# Reading a nanobody interface on a CarD domain protein

The target is a CarD C-terminal domain-containing protein from Erysipelotrichaceae, possibly just one domain of it.

Target sequence: MFQIGDEISYTNKGIFQVKEIINKRNRKREVESWYVLHSINNDVETSITTPVTNPNLRLMMSKEDILQLIEDMPTLETVWSDDRHVREDRFEKMLNSGDIRQWATMSKTIYEMKKQKEINKKNISERDKFFFDRGENLLFDEISLCLHIKRDDVHDFIYSKHPVS

Starting nanobody (VHH): QVQLQESGGGLVQPGGSLRLSCAASGSYLGPPDRGWYRQAPGKQREQVATIFIEEDIIYADSVKGRFTISRDNAKNTVYLQMNSLKPEDTAVYYCNAERDDEKDDEYDSWGQGTQVTVSS

The site consists mostly of strands. One stretch of the target runs from E20 to R29 and includes the basic residues K24, R25, R27 and R29. The nanobody meets it with CDR1, CDR2 and framework residues. CDR3 lies mainly against another patch, made of the target's Y10, K13, W34 and the segment around T49 and P51. Residues are numbered sequentially along each chain, with no antibody numbering scheme.

All structures and effects on binding here are computed, from a prediction model's assessment of the interface, and none is measured. Each candidate carries one or more mutations in the binder and is compared with the incumbent, the best design up to that point.

## 1. I58->L, E106->F and D108->S

In CDR2, I58 packs against the target's R25 and R29. In CDR3, E106 only grazes target residues Y10, K13 and I48, while D108 forms a salt bridge with the target's K24.

The candidate ranks better and becomes the incumbent. L58 keeps the contacts of the isoleucine, F106 packs on the target's W34 and P51, and S108 gives up the salt bridge, merely brushing K24, W34 and T49. A ring against tryptophan and proline is a plausible gain, but the three mutations arrive together, so none can take the credit.

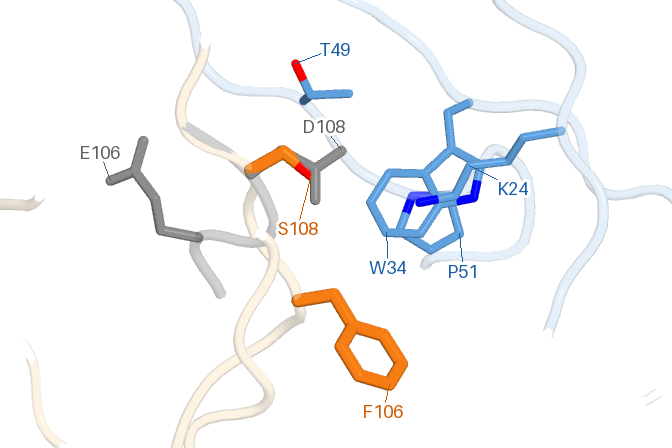
E106->F and D108->S near the target's K24, W34, T49 and P51, with the old binder laid onto the new pose; old side chains are gray, new ones orange and target residues blue. Throughout, dashed lines are the polar contacts of just the one model drawn; a bond that most other predictions lack is treated as absent in the text.

## 2. E98->Y

E98, in CDR3, makes a salt bridge with the target's K24 and packs on its W34.

With tyrosine here the design ranks better, and Y98 is carried forward. The salt bridge goes, but the new ring packs on W34, and the binder's Y37 and N96 now do so too. Binder Y37 loses touch with K24, while F106 reaches the target's N54. Enclosing the tryptophan appears to be worth more than the charge pair.

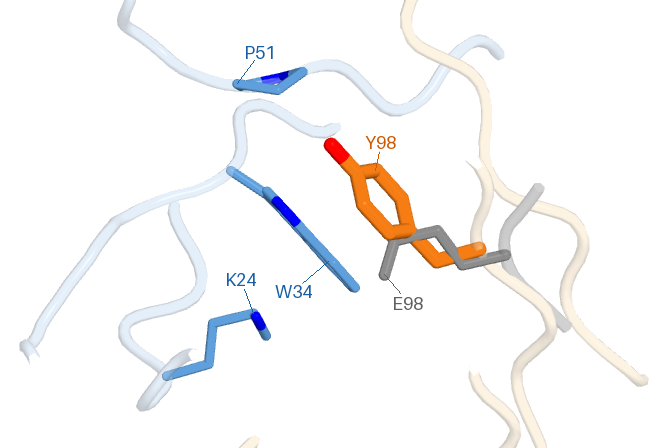
E98->Y with the target's K24, W34 and P51.

## 3. K103->P

K103 sits in CDR3 and has no lasting contact with the target. Proline removes its charge and restricts the backbone.

The ranking hardly moves, so the incumbent stays. P103 is no more engaged than the lysine, and the loss of a hydrogen bond from binder D105 to target Y10 has no evident cost.

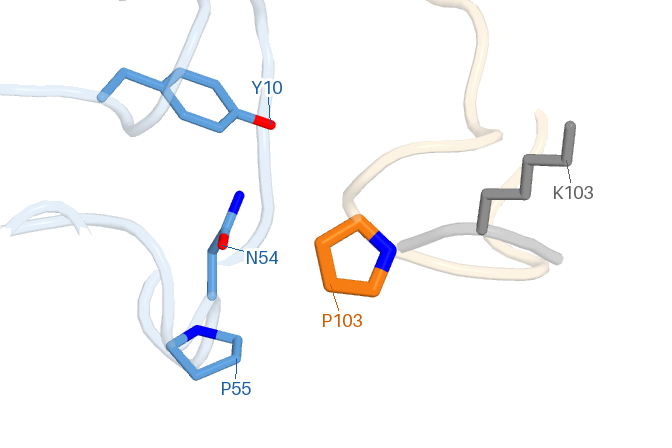
K103->P near the target's Y10, N54 and P55, with the old binder laid onto the new pose.

## 4. F52->S

The ring of F52, in CDR2, rests against the target's N26 and R27. Serine is small and polar.

This candidate ranks far worse and is discarded. The model no longer places the nanobody with confidence, so no new contacts can be read. The ring probably supplies a broad surface for the asparagine and arginine that serine cannot replace.

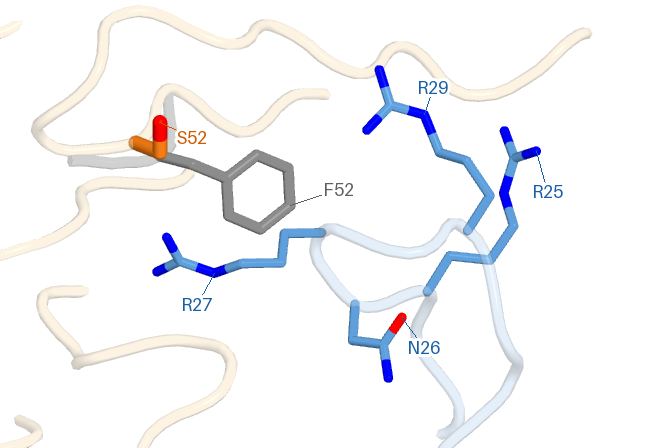
F52->S laid onto the earlier design's pose, beside the target's R25, N26, R27 and R29.

## 5. F106->W

In the incumbent, F106 packs on the target's P51 and N54. Tryptophan offers a larger ring system.

The two designs rank about the same, and phenylalanine is retained. W106 touches the same residues, while binder D105 loses its hydrogen bond to target Y10. The extra ring area seems to find nothing more to cover.

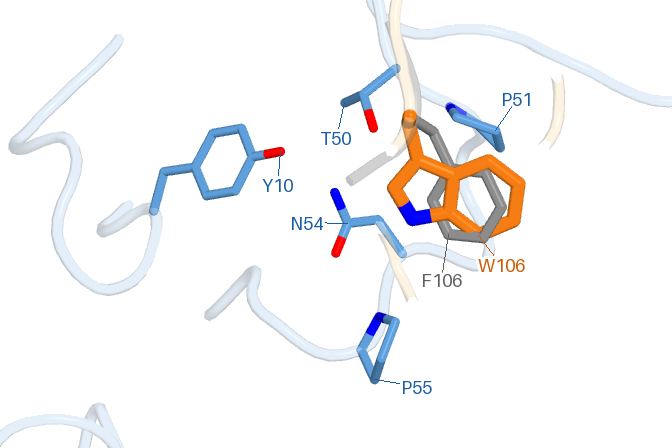
F106->W with the target's Y10, T50, P51, N54 and P55.

## 6. F52->L

Leucine replaces the CDR2 phenylalanine that lies on the target's N26 and R27, keeping the position hydrophobic.

The result ranks far worse, with no reliable pose, and F52 stays. Taken with the serine variant, this suggests that hydrophobicity alone is not enough. The size or flat face of the ring may matter, since aromatic rings stack well with amide and guanidinium groups.

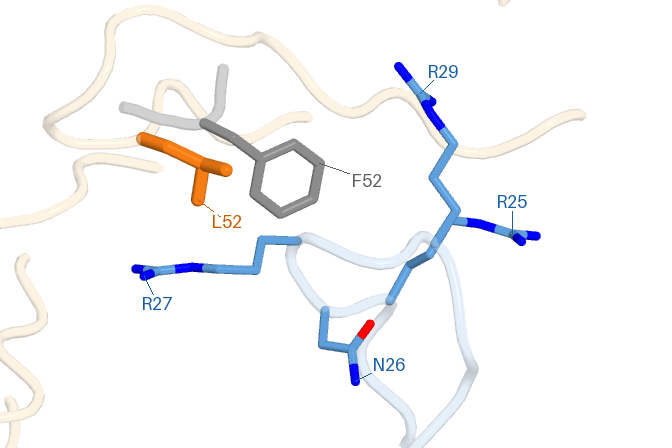
F52->L beside the target's R25, N26, R27 and R29.

## 7. F52->E, L58->Q and Y59->E

These mutations make CDR2 more polar and acidic. Beforehand, F52 packs on the target's N26 and R27, L58 packs on R25 and R29, and the backbone of Y59 hydrogen-bonds to R25.

The candidate ranks far worse and is dropped, and its position on the target is uncertain. Added negative charge does not make up for what is lost, even opposite a run of arginines. Removing F52 could be explanation enough, though the other mutations are not tested separately.

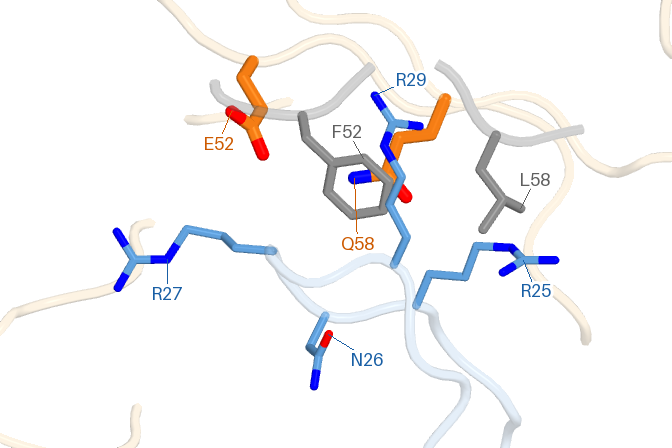
L58->Q and F52->E with the target's R25, N26, R27 and R29.

## 8. D100->E

D100, in CDR3, pairs with the target's R27 in the starting design but has no steady partner in the incumbent. Glutamate extends the same charge by one carbon.

The candidate ranks level with the incumbent, which is kept. The longer side chain finds no stable partner either, consistent with a position that now lies outside the interface.

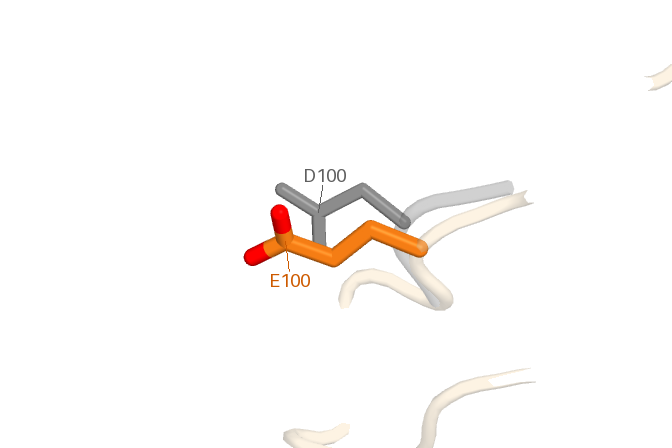
D100->E, with no target residue close enough to be drawn.

## 9. Y107->L

Y107, in CDR3, starts out on the target's W34, T50 and P51, but in the incumbent it only brushes T49.

Leucine ranks about the same and is not adopted, although the contacts rearrange. L107 packs on the target's Y10 and K13, and binder S108 packs on W34. The backbone of binder F106 bonds to T50, and D105 switches to its backbone to bond with Y10. These added contacts bring no clear predicted benefit.

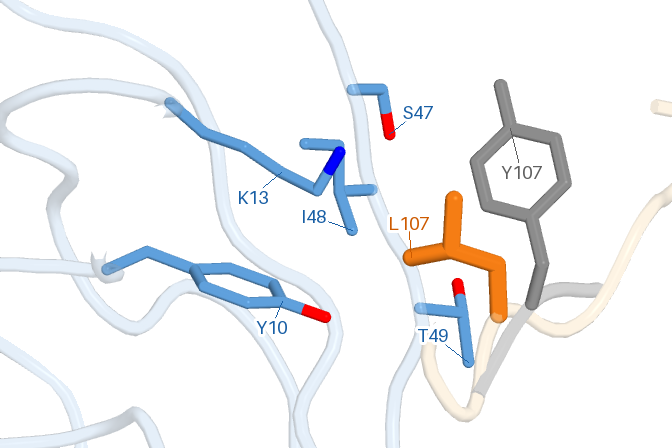
Y107->L with the target's Y10, K13, S47, I48 and T49.

## 10. E54->T, Y59->N and D105->R

In CDR2, E54 forms a salt bridge with the target's R27, and the backbone of Y59 bonds to R25. In CDR3, D105 hydrogen-bonds to the target's Y10 and pairs with K13.

There is no real change in rank, and the incumbent stands. T54 packs on R27, but N59 and R105 hold no steady contact. The binder's D56 and I57 also lose their links to R29, while S108 gains a hydrogen bond to the backbone of T49. The lost polar contacts may be worth little because water competes for them, or the mutations may offset one another.

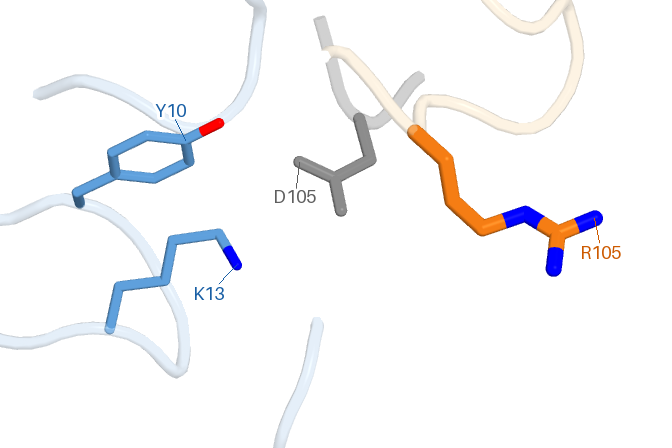
D105->R with the target's Y10 and K13.

## 11. F106->Y

Tyrosine adds a hydroxyl to the CDR3 ring that packs on the target's P51 and N54.

The ranking is essentially unchanged, so F106 remains. Y106 packs on the same residues, and the hydrogen bond from binder D105 to target Y10 drops out. All three aromatic side chains tried here appear to serve about equally.

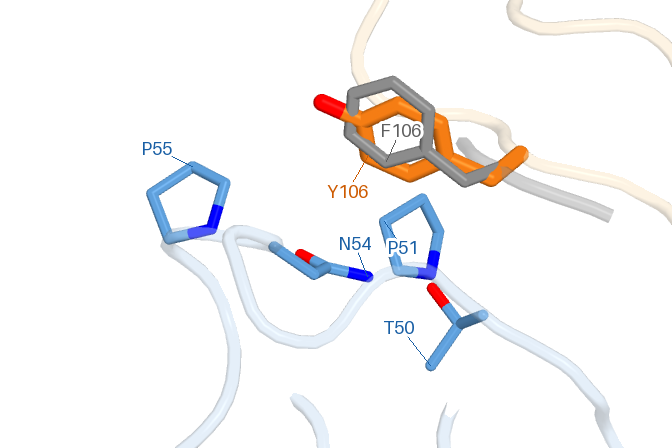
F106->Y with the target's T50, P51, N54 and P55.

## 12. S108->G

S108, in CDR3, now packs against the target's T49. Glycine removes the side chain altogether.

This design ranks better and takes over as the incumbent. G108 makes a backbone-to-backbone hydrogen bond with T49. The backbone of binder D105 gains bonds to the target's Y10 and N54, and binder Y37 returns to K24. In exchange, binder F106 leaves N54 and W110 loses its hydrogen bond to T49. Glycine's small size and flexibility probably let CDR3 settle closer to the target strand.

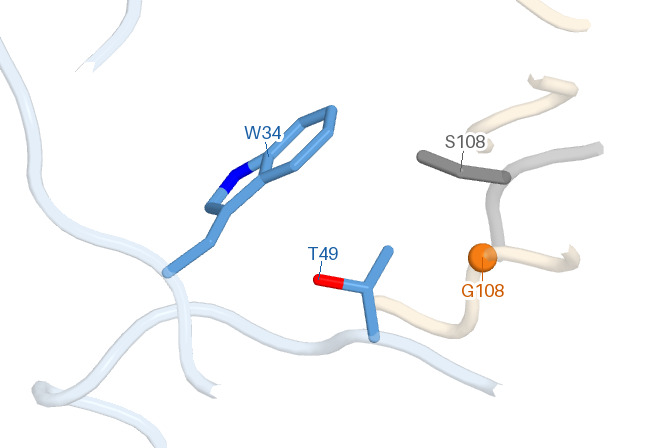
S108->G with the target's W34 and T49.

## 13. Y98->M

Y98 now packs on both W34 and P51 of the target. Methionine is hydrophobic but flexible and has no ring.

It ranks far worse, and tyrosine stays. M98 touches K24 and W34 but misses P51. The binder's Y37 and N96 come off W34, and the backbone of D105 loses its bond to Y10. New contacts from binder E54 to R27 and from W110 to T49 do not compensate. As the comparison with glutamate also suggests, the ring seems to organize the packing around the target's tryptophan.

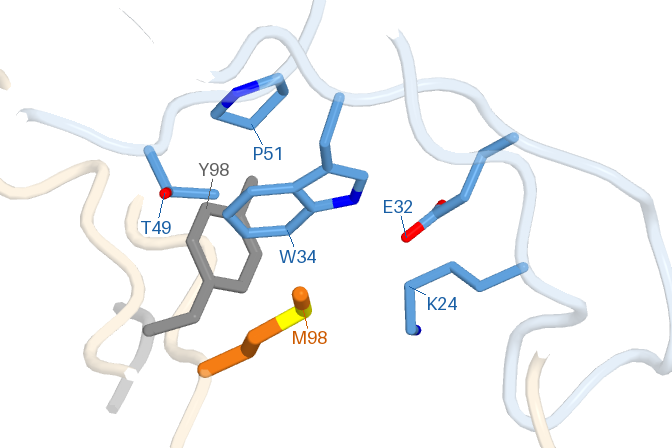
Y98->M with the target's K24, E32, W34, T49 and P51.

## 14. D33->G

D33, in CDR1, forms a salt bridge with the target's R27, the arginine on which binder F52 packs.

Glycine ranks far worse and is rejected, with no dependable pose predicted. The aspartate may hold R27 in place against the ring, although glycine could also loosen CDR1. Unlike the E54 salt bridge to the same arginine, this one looks hard to spare.

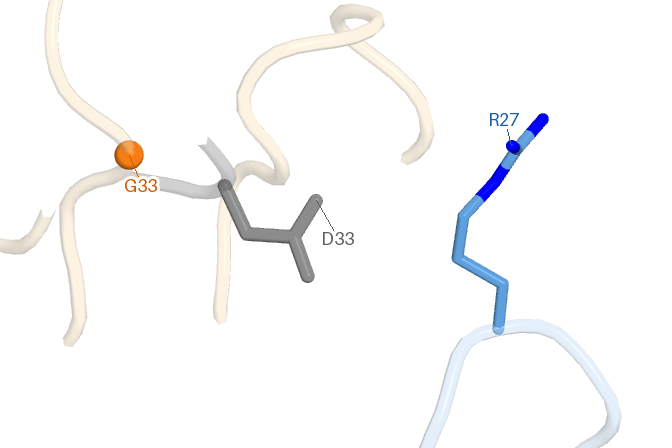
D33->G with the target's R27.

## 15. F52->L

The leucine mutation is now made in the incumbent that carries G108, where F52 still lies on the target's N26 and R27.

Once again it ranks far worse, without a trustworthy pose, and F52 is kept. The adjusted CDR3 apparently cannot cover for the loss of this ring.

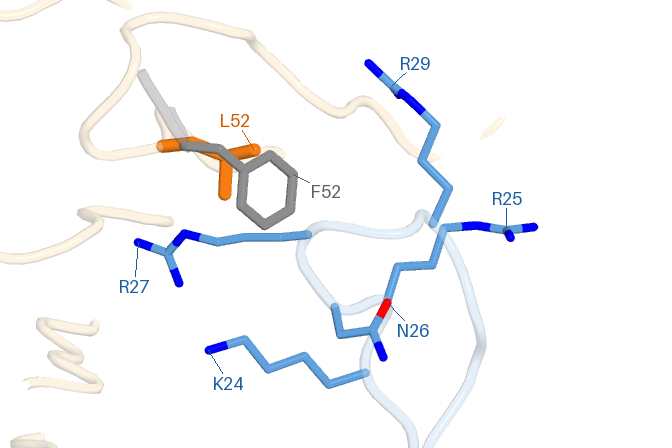
F52->L beside the target's K24, R25, N26, R27 and R29.

## 16. Y107->L

This mutation also returns in a new setting. With G108 next to it, Y107 packs on the target's Y10, K13 and I48.

Here leucine ranks worse, and the incumbent holds. L107 keeps K13 and I48 but does not pack on Y10. The likely difference from candidate 9 is that tyrosine is now well seated and has something to lose. The same mutation can be neutral or costly depending on its neighbors.

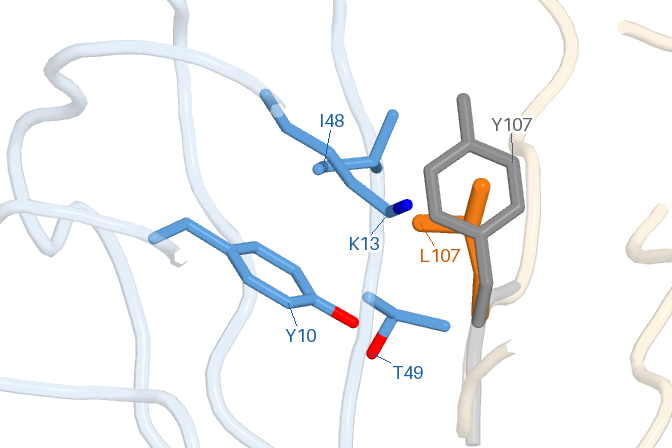
Y107->L with the target's Y10, K13, I48 and T49.

## The resulting design

The best design overall is candidate 12, which differs from the start by I58->L, E98->Y, E106->F and D108->G. It ranks far better than the starting nanobody, and its interface is predicted with confidence.

Final sequence: QVQLQESGGGLVQPGGSLRLSCAASGSYLGPPDRGWYRQAPGKQREQVATIFIEEDILYADSVKGRFTISRDNAKNTVYLQMNSLKPEDTAVYYCNAYRDDEKDDFYGSWGQGTQVTVSS

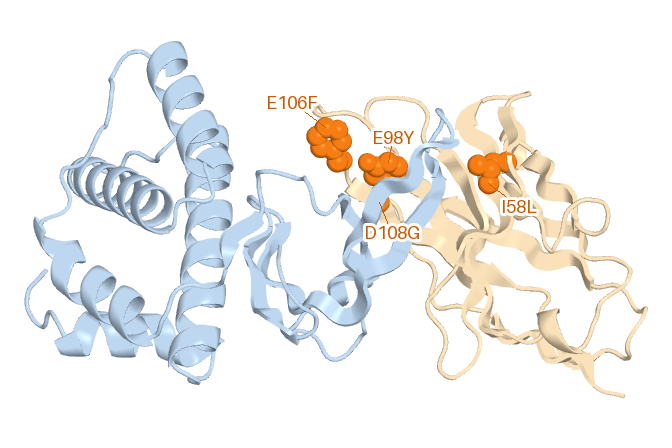
The whole final complex, with the target pale blue, the binder pale orange and the side chains that differ from the start as orange spheres.

## What this target wants from a binder

At the target's basic stretch, the predictions favor binder F52 against N26 and R27, with D33 pairing with R27. On the other patch they favor Y98 over W34 and P51, glycine at 108 for backbone bonding to T49 and, with that glycine present, Y107 against Y10, K13 and I48. Position 106 accepts phenylalanine, tyrosine or tryptophan beside P51.

The framework contributes too, though it is never mutated here. Binder Y37, Q44, R45 and W110 gather around the target's I22, and W110 also packs on W34, V36 and the strand from S47 to T49. Binder positions 100 and 103 tolerate the changes tried, as do 54, 59 and 105 when changed together.

The predictions argue against removing the rings at 52 and 98, even for hydrophobic replacements, against stripping D33, and against trading CDR2 packing for negative charge. Although the site is rich in basic residues, the favored design has fewer acidic side chains than the start and relies more on aromatic packing and close backbone contact.